The target is an Hpt domain-containing protein from Hyphomicrobiales.

Target sequence: MAAFNIACEAPDSGPTPRPSGDRPIDLVHLAKQTGGDKNLEAEVLTIFAKQIRKAVHELPGLSGNAQVRLAHTIAGSAKGVGAFEVARTAEAIENKPGQARLLTAFTKAVVSVDSFIIGLNR

Starting nanobody binder, numbered sequentially along the chain: EVKLVESGGGLVQPGGSLRLSCAASGSVRLLGKVGWYRQTPGKQRDLVADIQRDGRINYGDSVKGRFTISRDNTKNTVYLQMNSLKPEDTAVYYCYGKSIFGADYWGQGTQVTVSS

Co-folded model of the target and the binder:
């Protein structure tokens, strides 16, 4: 019974993301989170895409603590799936809500991830 | 979203055993880990045990060797077998789940009381 490899060769460095090339989603990270289950990966990416599209529409209309809370939620979800630039830009909003430049940076990161996910569907 | 429901708490004498169950429902495929925390009044919740999707298990130092976490994936249920119970194990025990998306889910808690 050797099928239960701990397939992770990366050191246990915690949640600090590293850029992995120019891809918007670290697919190695996602595979580790899903245990290599391709159907679960597809489901996770579909849910995440809906979540970040909704966040792009909602964040500009929120104020103060509501914007911070949504940004916090998106940052956590993005880290979980390996969308580290979305996570980083969401954390910036969390730290300084109400800044139009940060919302623009977040939107650009989301568009990059959304285009990438669409491309994975071939 | 995930719903967690505990059962199996109660009163037990020192040295006794108790088995807690946590039934998970909803988007359970999205859980990255599931486990148990406990809390005594006035203190923070402490890790008792968790089990990750890949099968890795962690125990809190005070329960190693006495408690065993296990999982039945056909029933979406996680168990905590508690042996050699001590008065200091008295607490509210919470089922805990963490999704792949980083969301935390908590059950309602079940009281375990170890008293002579």
């Amino acid at each position: 019974m050797a099928a239960f490899n701990i397939a992770c060769e990366a050191p246990d460095s915690g949640p600090t993301p590293r850029p992995s090339g120019d891809r918007p989603i670290d697919l190695v990270h996602l595979a580790k989170q899903t245990g290599g289950d391709k159907n679960l990966e597809a489901e996770v990416l579909t849910i995440f895409a809906k979540q970040i599209r909704k966040a792009v529409h909602e964040l500009p209309g929120l104020s103060g603590n509501a914007q911070v809370r949504l940004a916090h939620t998106i940052a956590g979800s993005a880290k979980g799936v390996g969308a580290f630039e979305v996570a980083r830009t969401a954390e910036a909003i969390e730290n300084k809500p109400g800044q139009a430049r940060l919302l623009t940076a977040f939107t650009k990161a989301v568009v990059s991830v959304d285009s990438f996910i669409i491309g994975l569907n071939r | 979203e995930v719903k967690l429901v505990e059962s199996g708490g109660g009163l037990v004498q020192p040295g006794g055993s108790l088995r807690l169950s946590c039934a998970a429902s909803g988007s359970v495929r999205l859980l990255g880990k599931v486990g148990w925390y406990r809390q005594t009044p006035g203190k923070q919740r402490d890790l008792v045990a968790d089990i990750q999707r890949d099968g890795r298990i962690n125990y809190g130092d005070s329960v190693k060797g006495r408690f065993t976490i296990s999982r039945d994936n056909t029933k979406n249920t996680v168990y905590l077998q508690m042996n050699s119970l001590k008065p200091e194990d008295t607490a509210v025990y919470y089922c805990y789940g963490k999704s792949i998306f980083g969301a935390d889910y908590w059950g309602q808690g079940t009281q375990v009381t170890v008293s002579s």

All structures and binding effects described here are computed predictions, and none has been measured.

According to the prediction, changing binder arginine 53 to aspartate makes the nanobody worse at holding the target. Arg53, in CDR2, rests against target Thr34, whereas the aspartate variant cannot be placed on the target reliably. A short, negatively charged side chain may be a poor partner for this patch, although the effects of length and charge cannot be separated here. The starting sequence remains the working design.

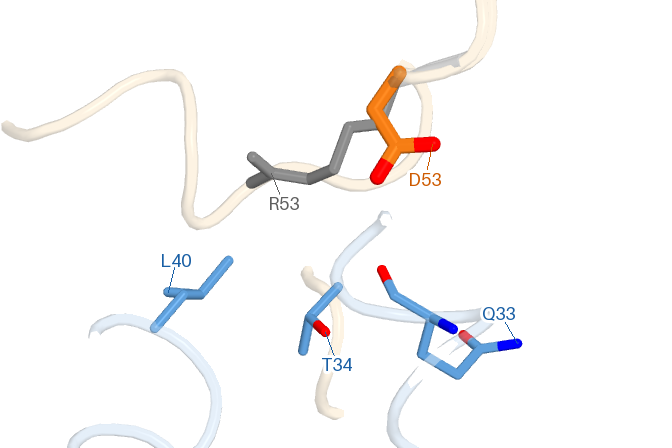
Binder arginine 53 to aspartate, laid onto the earlier pose, with the old side chain in gray, the new one in orange, and target Gln33, Thr34 and Leu40 in blue. Each close-up shows one of several predicted models, with close polar atoms joined by dashes; a bond that most other predictions lack is treated as absent in the text.

The variant with binder leucine 30 changed to alanine is predicted to bind the target worse. In CDR1, Leu30 lies against Ile47 on a target helix, but with alanine no dependable binding geometry emerges. A methyl group is probably too short to cover the nonpolar surface that leucine reaches, and the change is dropped.

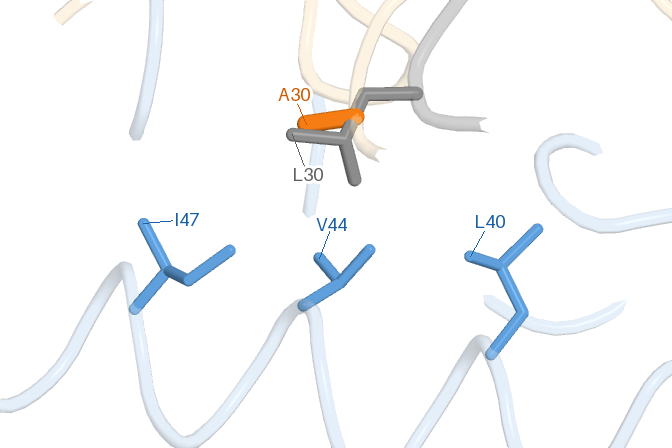
Binder leucine 30 to alanine, with target Leu40, Val44 and Ile47.

Modeling suggests that, upon changing phenylalanine 101 to tyrosine, the binder loses affinity for the target. Phe101, in CDR3, sits among target Val44, Ile47, Phe48, Ser77 and Val81, and its backbone forms a hydrogen bond with that of Ser77. The variant's placement is uncertain, but burying a hydroxyl in this largely hydrophobic pocket would plausibly be costly. Phenylalanine stays.

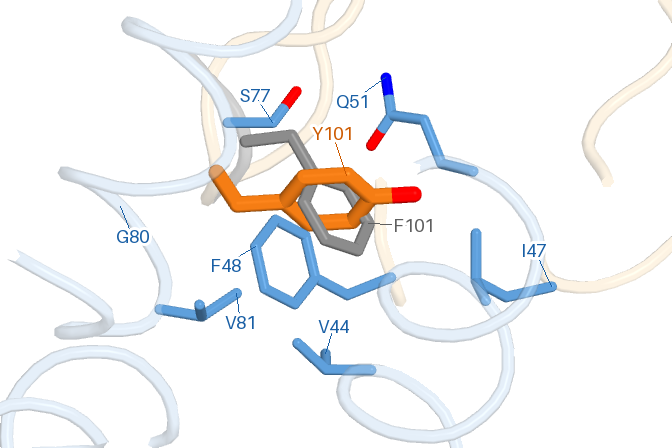
Binder phenylalanine 101 to tyrosine, with target Val44, Ile47, Phe48, Ser77 and Val81.

Changing phenylalanine 101 to tryptophan is predicted to weaken the binder's hold on the target. The seating of phenylalanine between the target helices gives way to a poorly defined complex. Tryptophan is also aromatic and largely nonpolar, so the result suggests that the pocket selects for size and shape as well. The working design is unchanged.

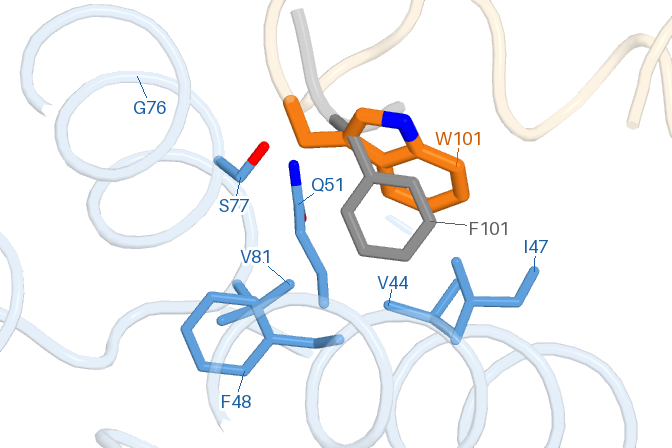
Binder phenylalanine 101 to tryptophan, with target Val44, Ile47, Phe48, Gln51, Ser77 and Val81.

The variant with binder leucine 30 changed to glycine is expected to bind less well. Glycine removes the side chain that meets target Ile47, and no trustworthy arrangement of the complex is found. Together with the alanine result, this suggests that position 30 needs some bulk, though added loop flexibility may also contribute. Leucine is retained.

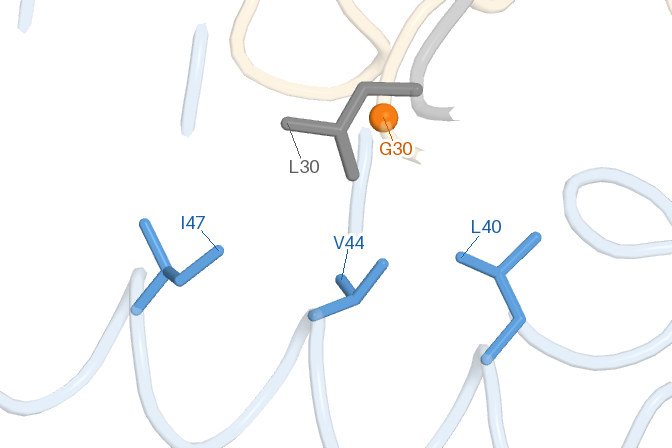
Binder leucine 30 to glycine, with target Leu40, Val44 and Ile47.

Modeling indicates that, upon changing glycine 32 to alanine, the binder gains affinity. Gly32, in CDR1, has no consistent contact with the target, and alanine only grazes target Gln33. Elsewhere, binder Arg29 loses its salt bridge to target Asp37, and binder Leu30 parts from target Ile47. These contacts do not explain the gain; one possibility is that alanine steadies the loop by restricting its backbone. Ala32 enters the working design.

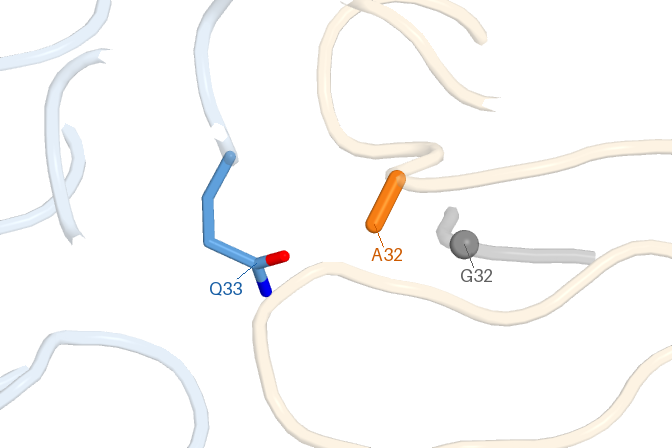
Binder glycine 32 to alanine, with target Gln33.

According to the prediction, changing arginine 53 to asparagine makes the binder better at holding the target. In the working design, Arg53 now stretches across target Gln33, Thr34, Gly35 and Leu40 and hydrogen-bonds to the backbone of Thr34. Asparagine still touches Thr34 but bonds to the backbone of Gln33 instead. Binder Arg29 also recovers its salt bridge with target Asp37, and binder Leu30 settles against target Leu40.

A compact, neutral amide seems to suit this end of a target helix, where backbone carbonyls can accept hydrogen bonds. Aspartate is similar in size but cannot donate such a bond, which may account for its opposite effect, although it was tried without Ala32. Asn53 is carried forward.

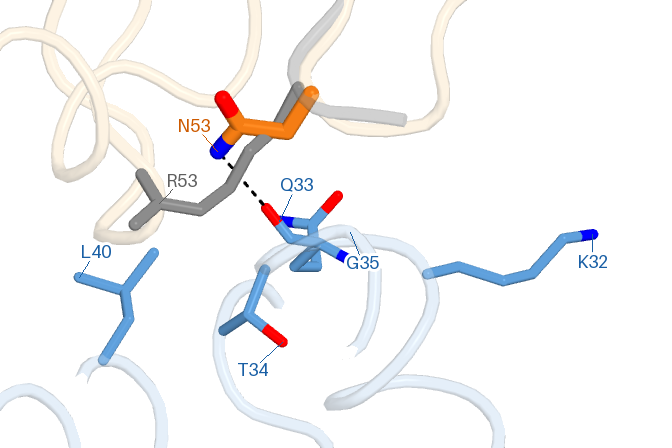
Binder arginine 53 to asparagine, with the old binder laid onto the new pose beside target Lys32, Gln33, Thr34, Gly35 and Leu40.

The variant with binder tyrosine 105 changed to phenylalanine is predicted to bind the target about as well. Neither ring at this CDR3 position keeps up any contact with the target, so the hydroxyl appears to matter little to the interface. The working design keeps tyrosine.

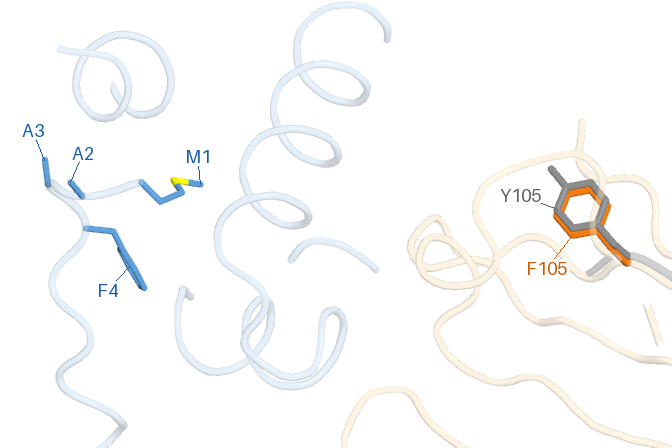
Binder tyrosine 105 to phenylalanine, with target Met1, Ala2, Ala3 and Phe4.

Upon changing isoleucine 100 to leucine, the binder suffers a large loss of modeled affinity. Ile100, in CDR3, lies against target Gln33 and Val44. Leucine keeps Gln33 but leaves Val44 for target Thr34 and Leu40, while binder Leu30 loses its own contact with Leu40. Because the two side chains are isomers, shape is the likely cause: branching next to the backbone may direct isoleucine toward Val44 without disturbing CDR1. The change is discarded.

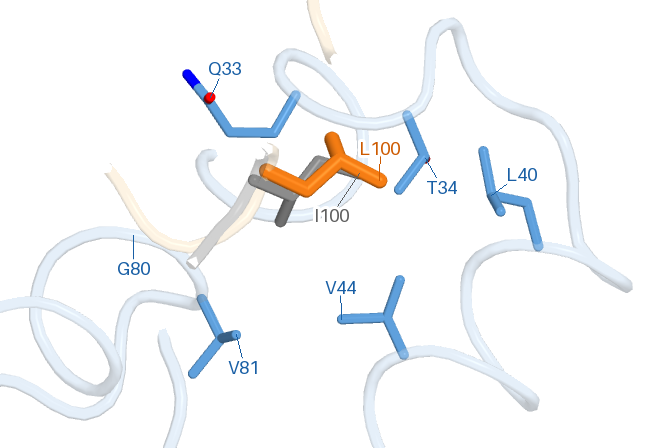
Binder isoleucine 100 to leucine, with target Gln33, Thr34, Leu40 and Val44.

According to the prediction, changing phenylalanine 101 to aspartate makes the binder far worse at holding the target. Phe101 fills the pocket around target Val44, Ile47, Phe48 and Val81 while its backbone bonds to target Ser77, and the variant has no reliable position on the target. Aspartate would remove the ring and bring a charge into nonpolar surroundings, with little to repay the cost of shedding its water. Phe101 is kept.

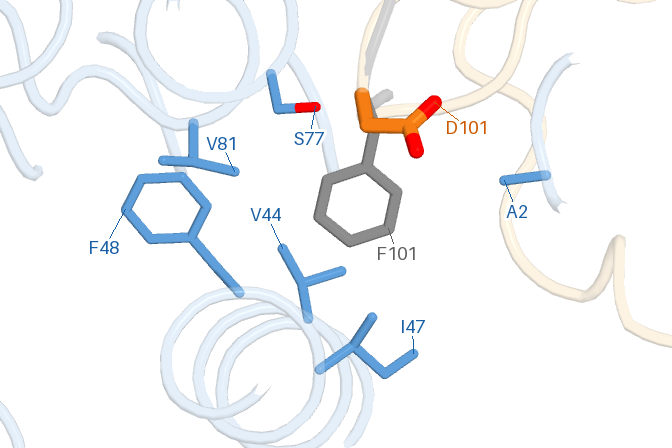
Binder phenylalanine 101 to aspartate, laid onto the earlier pose, with target Val44, Ile47, Phe48, Ser77 and Val81.

The variant with binder arginine 29 changed to tyrosine is computed to bind much worse. In CDR1, Arg29 pairs with target Asp37, hydrogen-bonds to the backbone of target Thr34 and leans on target Leu40. With tyrosine, the binding mode is unresolved. Arginine probably suits this acidic edge of the site because it carries a positive charge on a long, flexible stem, which a neutral, rigid ring cannot imitate. It stays in the working design.

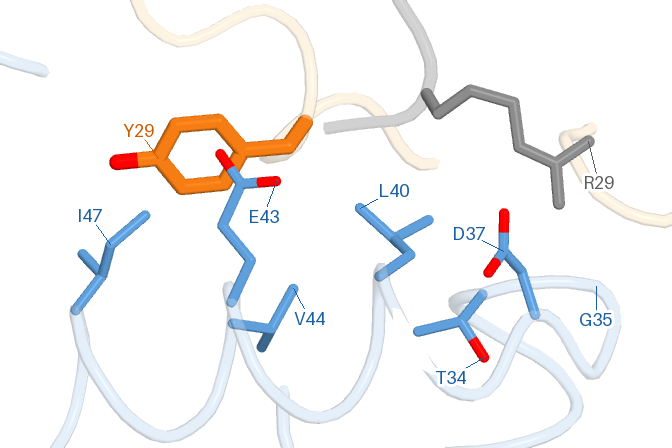
Binder arginine 29 to tyrosine, laid onto the earlier pose, with target Thr34, Asp37, Leu40 and Glu43.

Modeling suggests that, upon changing isoleucine 100 to asparagine, the binder loses a great deal of affinity. Where isoleucine meets target Gln33 and Val44, asparagine yields no convincing complex. A polar amide is presumably a poor match for the methyl groups of Val44, and the change is not adopted.

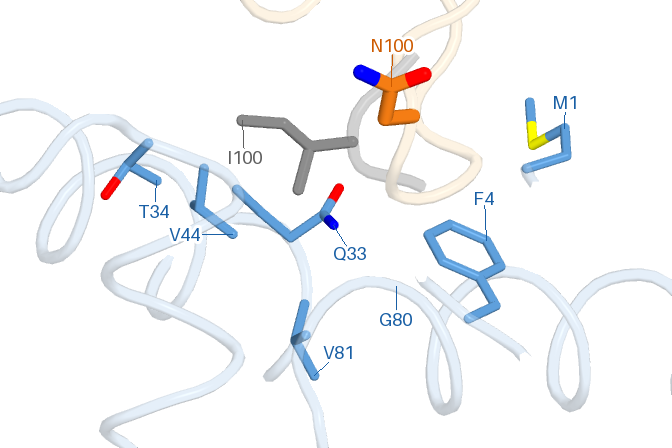
Binder isoleucine 100 to asparagine, with target Gln33, Thr34, Val44, Gly80 and Val81.

Changing aspartate 104 to asparagine is predicted to leave the binder no better or worse at holding the target. This CDR3 residue has no stable partner on the target before or after the change, so its charge seems unimportant to the interface. Aspartate remains.

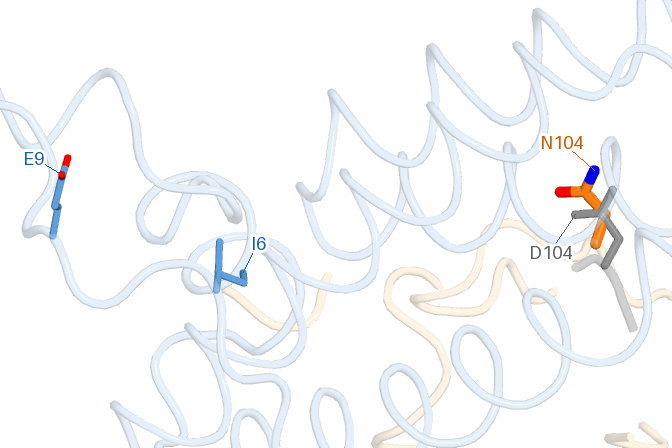
Binder aspartate 104 to asparagine, with target Ile6 and Glu9.

The variant with binder isoleucine 100 changed to threonine is expected to bind far worse. The packing against target Gln33 and Val44 is replaced by an uncertain placement. Threonine branches next to the backbone as isoleucine does, but it is smaller and carries a hydroxyl. Read alongside leucine and asparagine, it suggests that this position needs both the shape and the nonpolar bulk of isoleucine, which is retained.

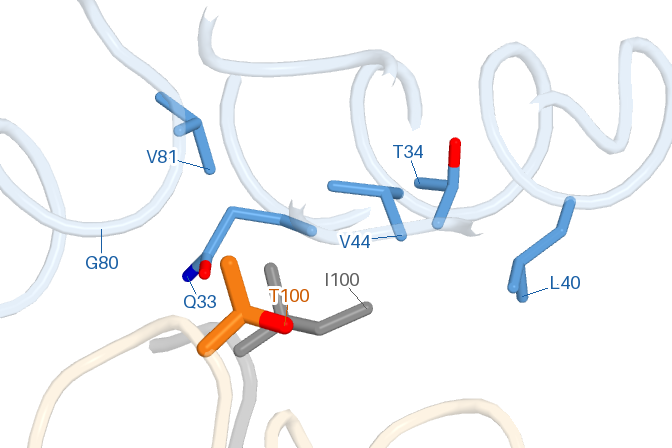
Binder isoleucine 100 to threonine, laid onto the earlier pose, with target Gln33, Thr34, Leu40 and Val44.

Modeling indicates that, upon changing leucine 30 to tyrosine, the binder gains affinity for the target. Leu30 touches target Leu40, whereas tyrosine extends along the helix over Leu40, Glu43 and Ile47 and hydrogen-bonds to Glu43. Binder Arg29 gives up its salt bridge to target Asp37, apparently an affordable loss. A large ring with a polar tip seems well matched to a nonpolar strip bordered by a carboxylate, in keeping with the losses on shrinking this residue to alanine or glycine. Tyr30 joins the working design.

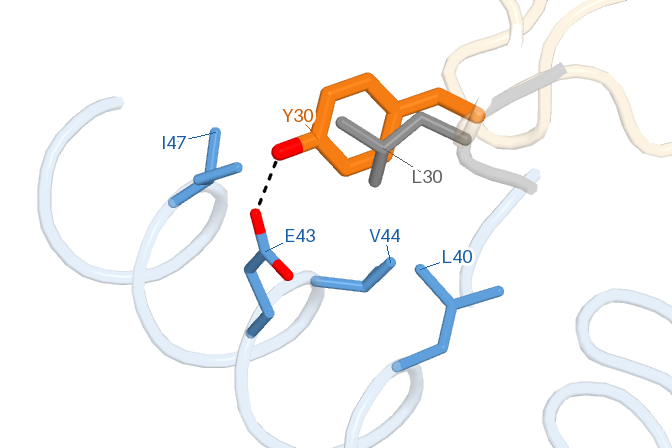
Binder leucine 30 to tyrosine, with target Leu40, Glu43, Val44 and Ile47.

According to the prediction, changing phenylalanine 101 to tyrosine in this updated design makes the binder far worse at holding the target. Phenylalanine contacts target Val44, Ile47, Ser77 and Val81, with hydrogen bonds from its backbone to Ser77. Tyrosine still touches Val44 and Ser77, but the other packing and the hydrogen bonds disappear. The hydroxyl probably prevents the ring from seating fully, which would also fit the earlier result for this change. Phenylalanine stays.

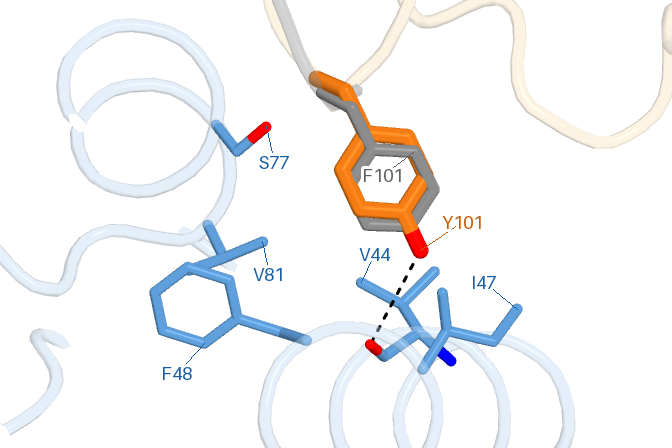
Binder phenylalanine 101 to tyrosine in the updated design, with target Val44, Ile47, Phe48, Ser77 and Val81.

The best design overall combines leucine 30 to tyrosine, glycine 32 to alanine and arginine 53 to asparagine. It is predicted to bind far better than the starting nanobody, although confidence in its modeled interface is only moderate.

Final binder sequence: EVKLVESGGGLVQPGGSLRLSCAASGSVRYLAKVGWYRQTPGKQRDLVADIQNDGRINYGDSVKGRFTISRDNTKNTVYLQMNSLKPEDTAVYYCYGKSIFGADYWGQGTQVTVSS

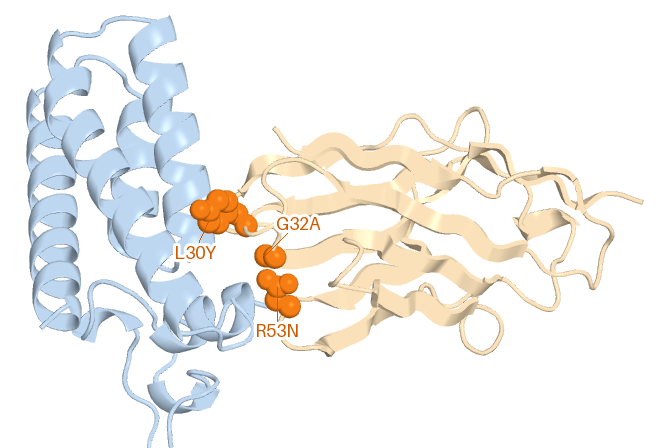
The whole final complex, with the target in pale blue, the binder in pale orange, and the side chains that differ from the start as orange spheres.

Against this target, the predictions favor a closely fitted hydrophobic center in CDR3. Binder Phe101 sits among target Val44, Ile47, Ser77 and Val81 with its backbone bonded to Ser77, and binder Ile100 lies against target Gln33, Thr34 and Val44. In CDR1, they favor a long, positive side chain at position 29 and a large hydrogen-bonding aromatic at position 30, both of which finally engage target Leu40 and Glu43, along with alanine over glycine at position 32. In CDR2, they favor a compact, neutral donor at position 53 for the backbone of target Gln33. Nearby, binder Asp54 touches target Lys32 and binder Arg56 brings a like charge close to it, but neither position is tested.

The predictions disfavor a larger or more polar residue at binder position 101, a polar or differently branched one at 100, small residues at 30, tyrosine at 29 and aspartate at 53. Conservative changes at binder positions 104 and 105, which lack lasting contact with the target, are expected to make little difference.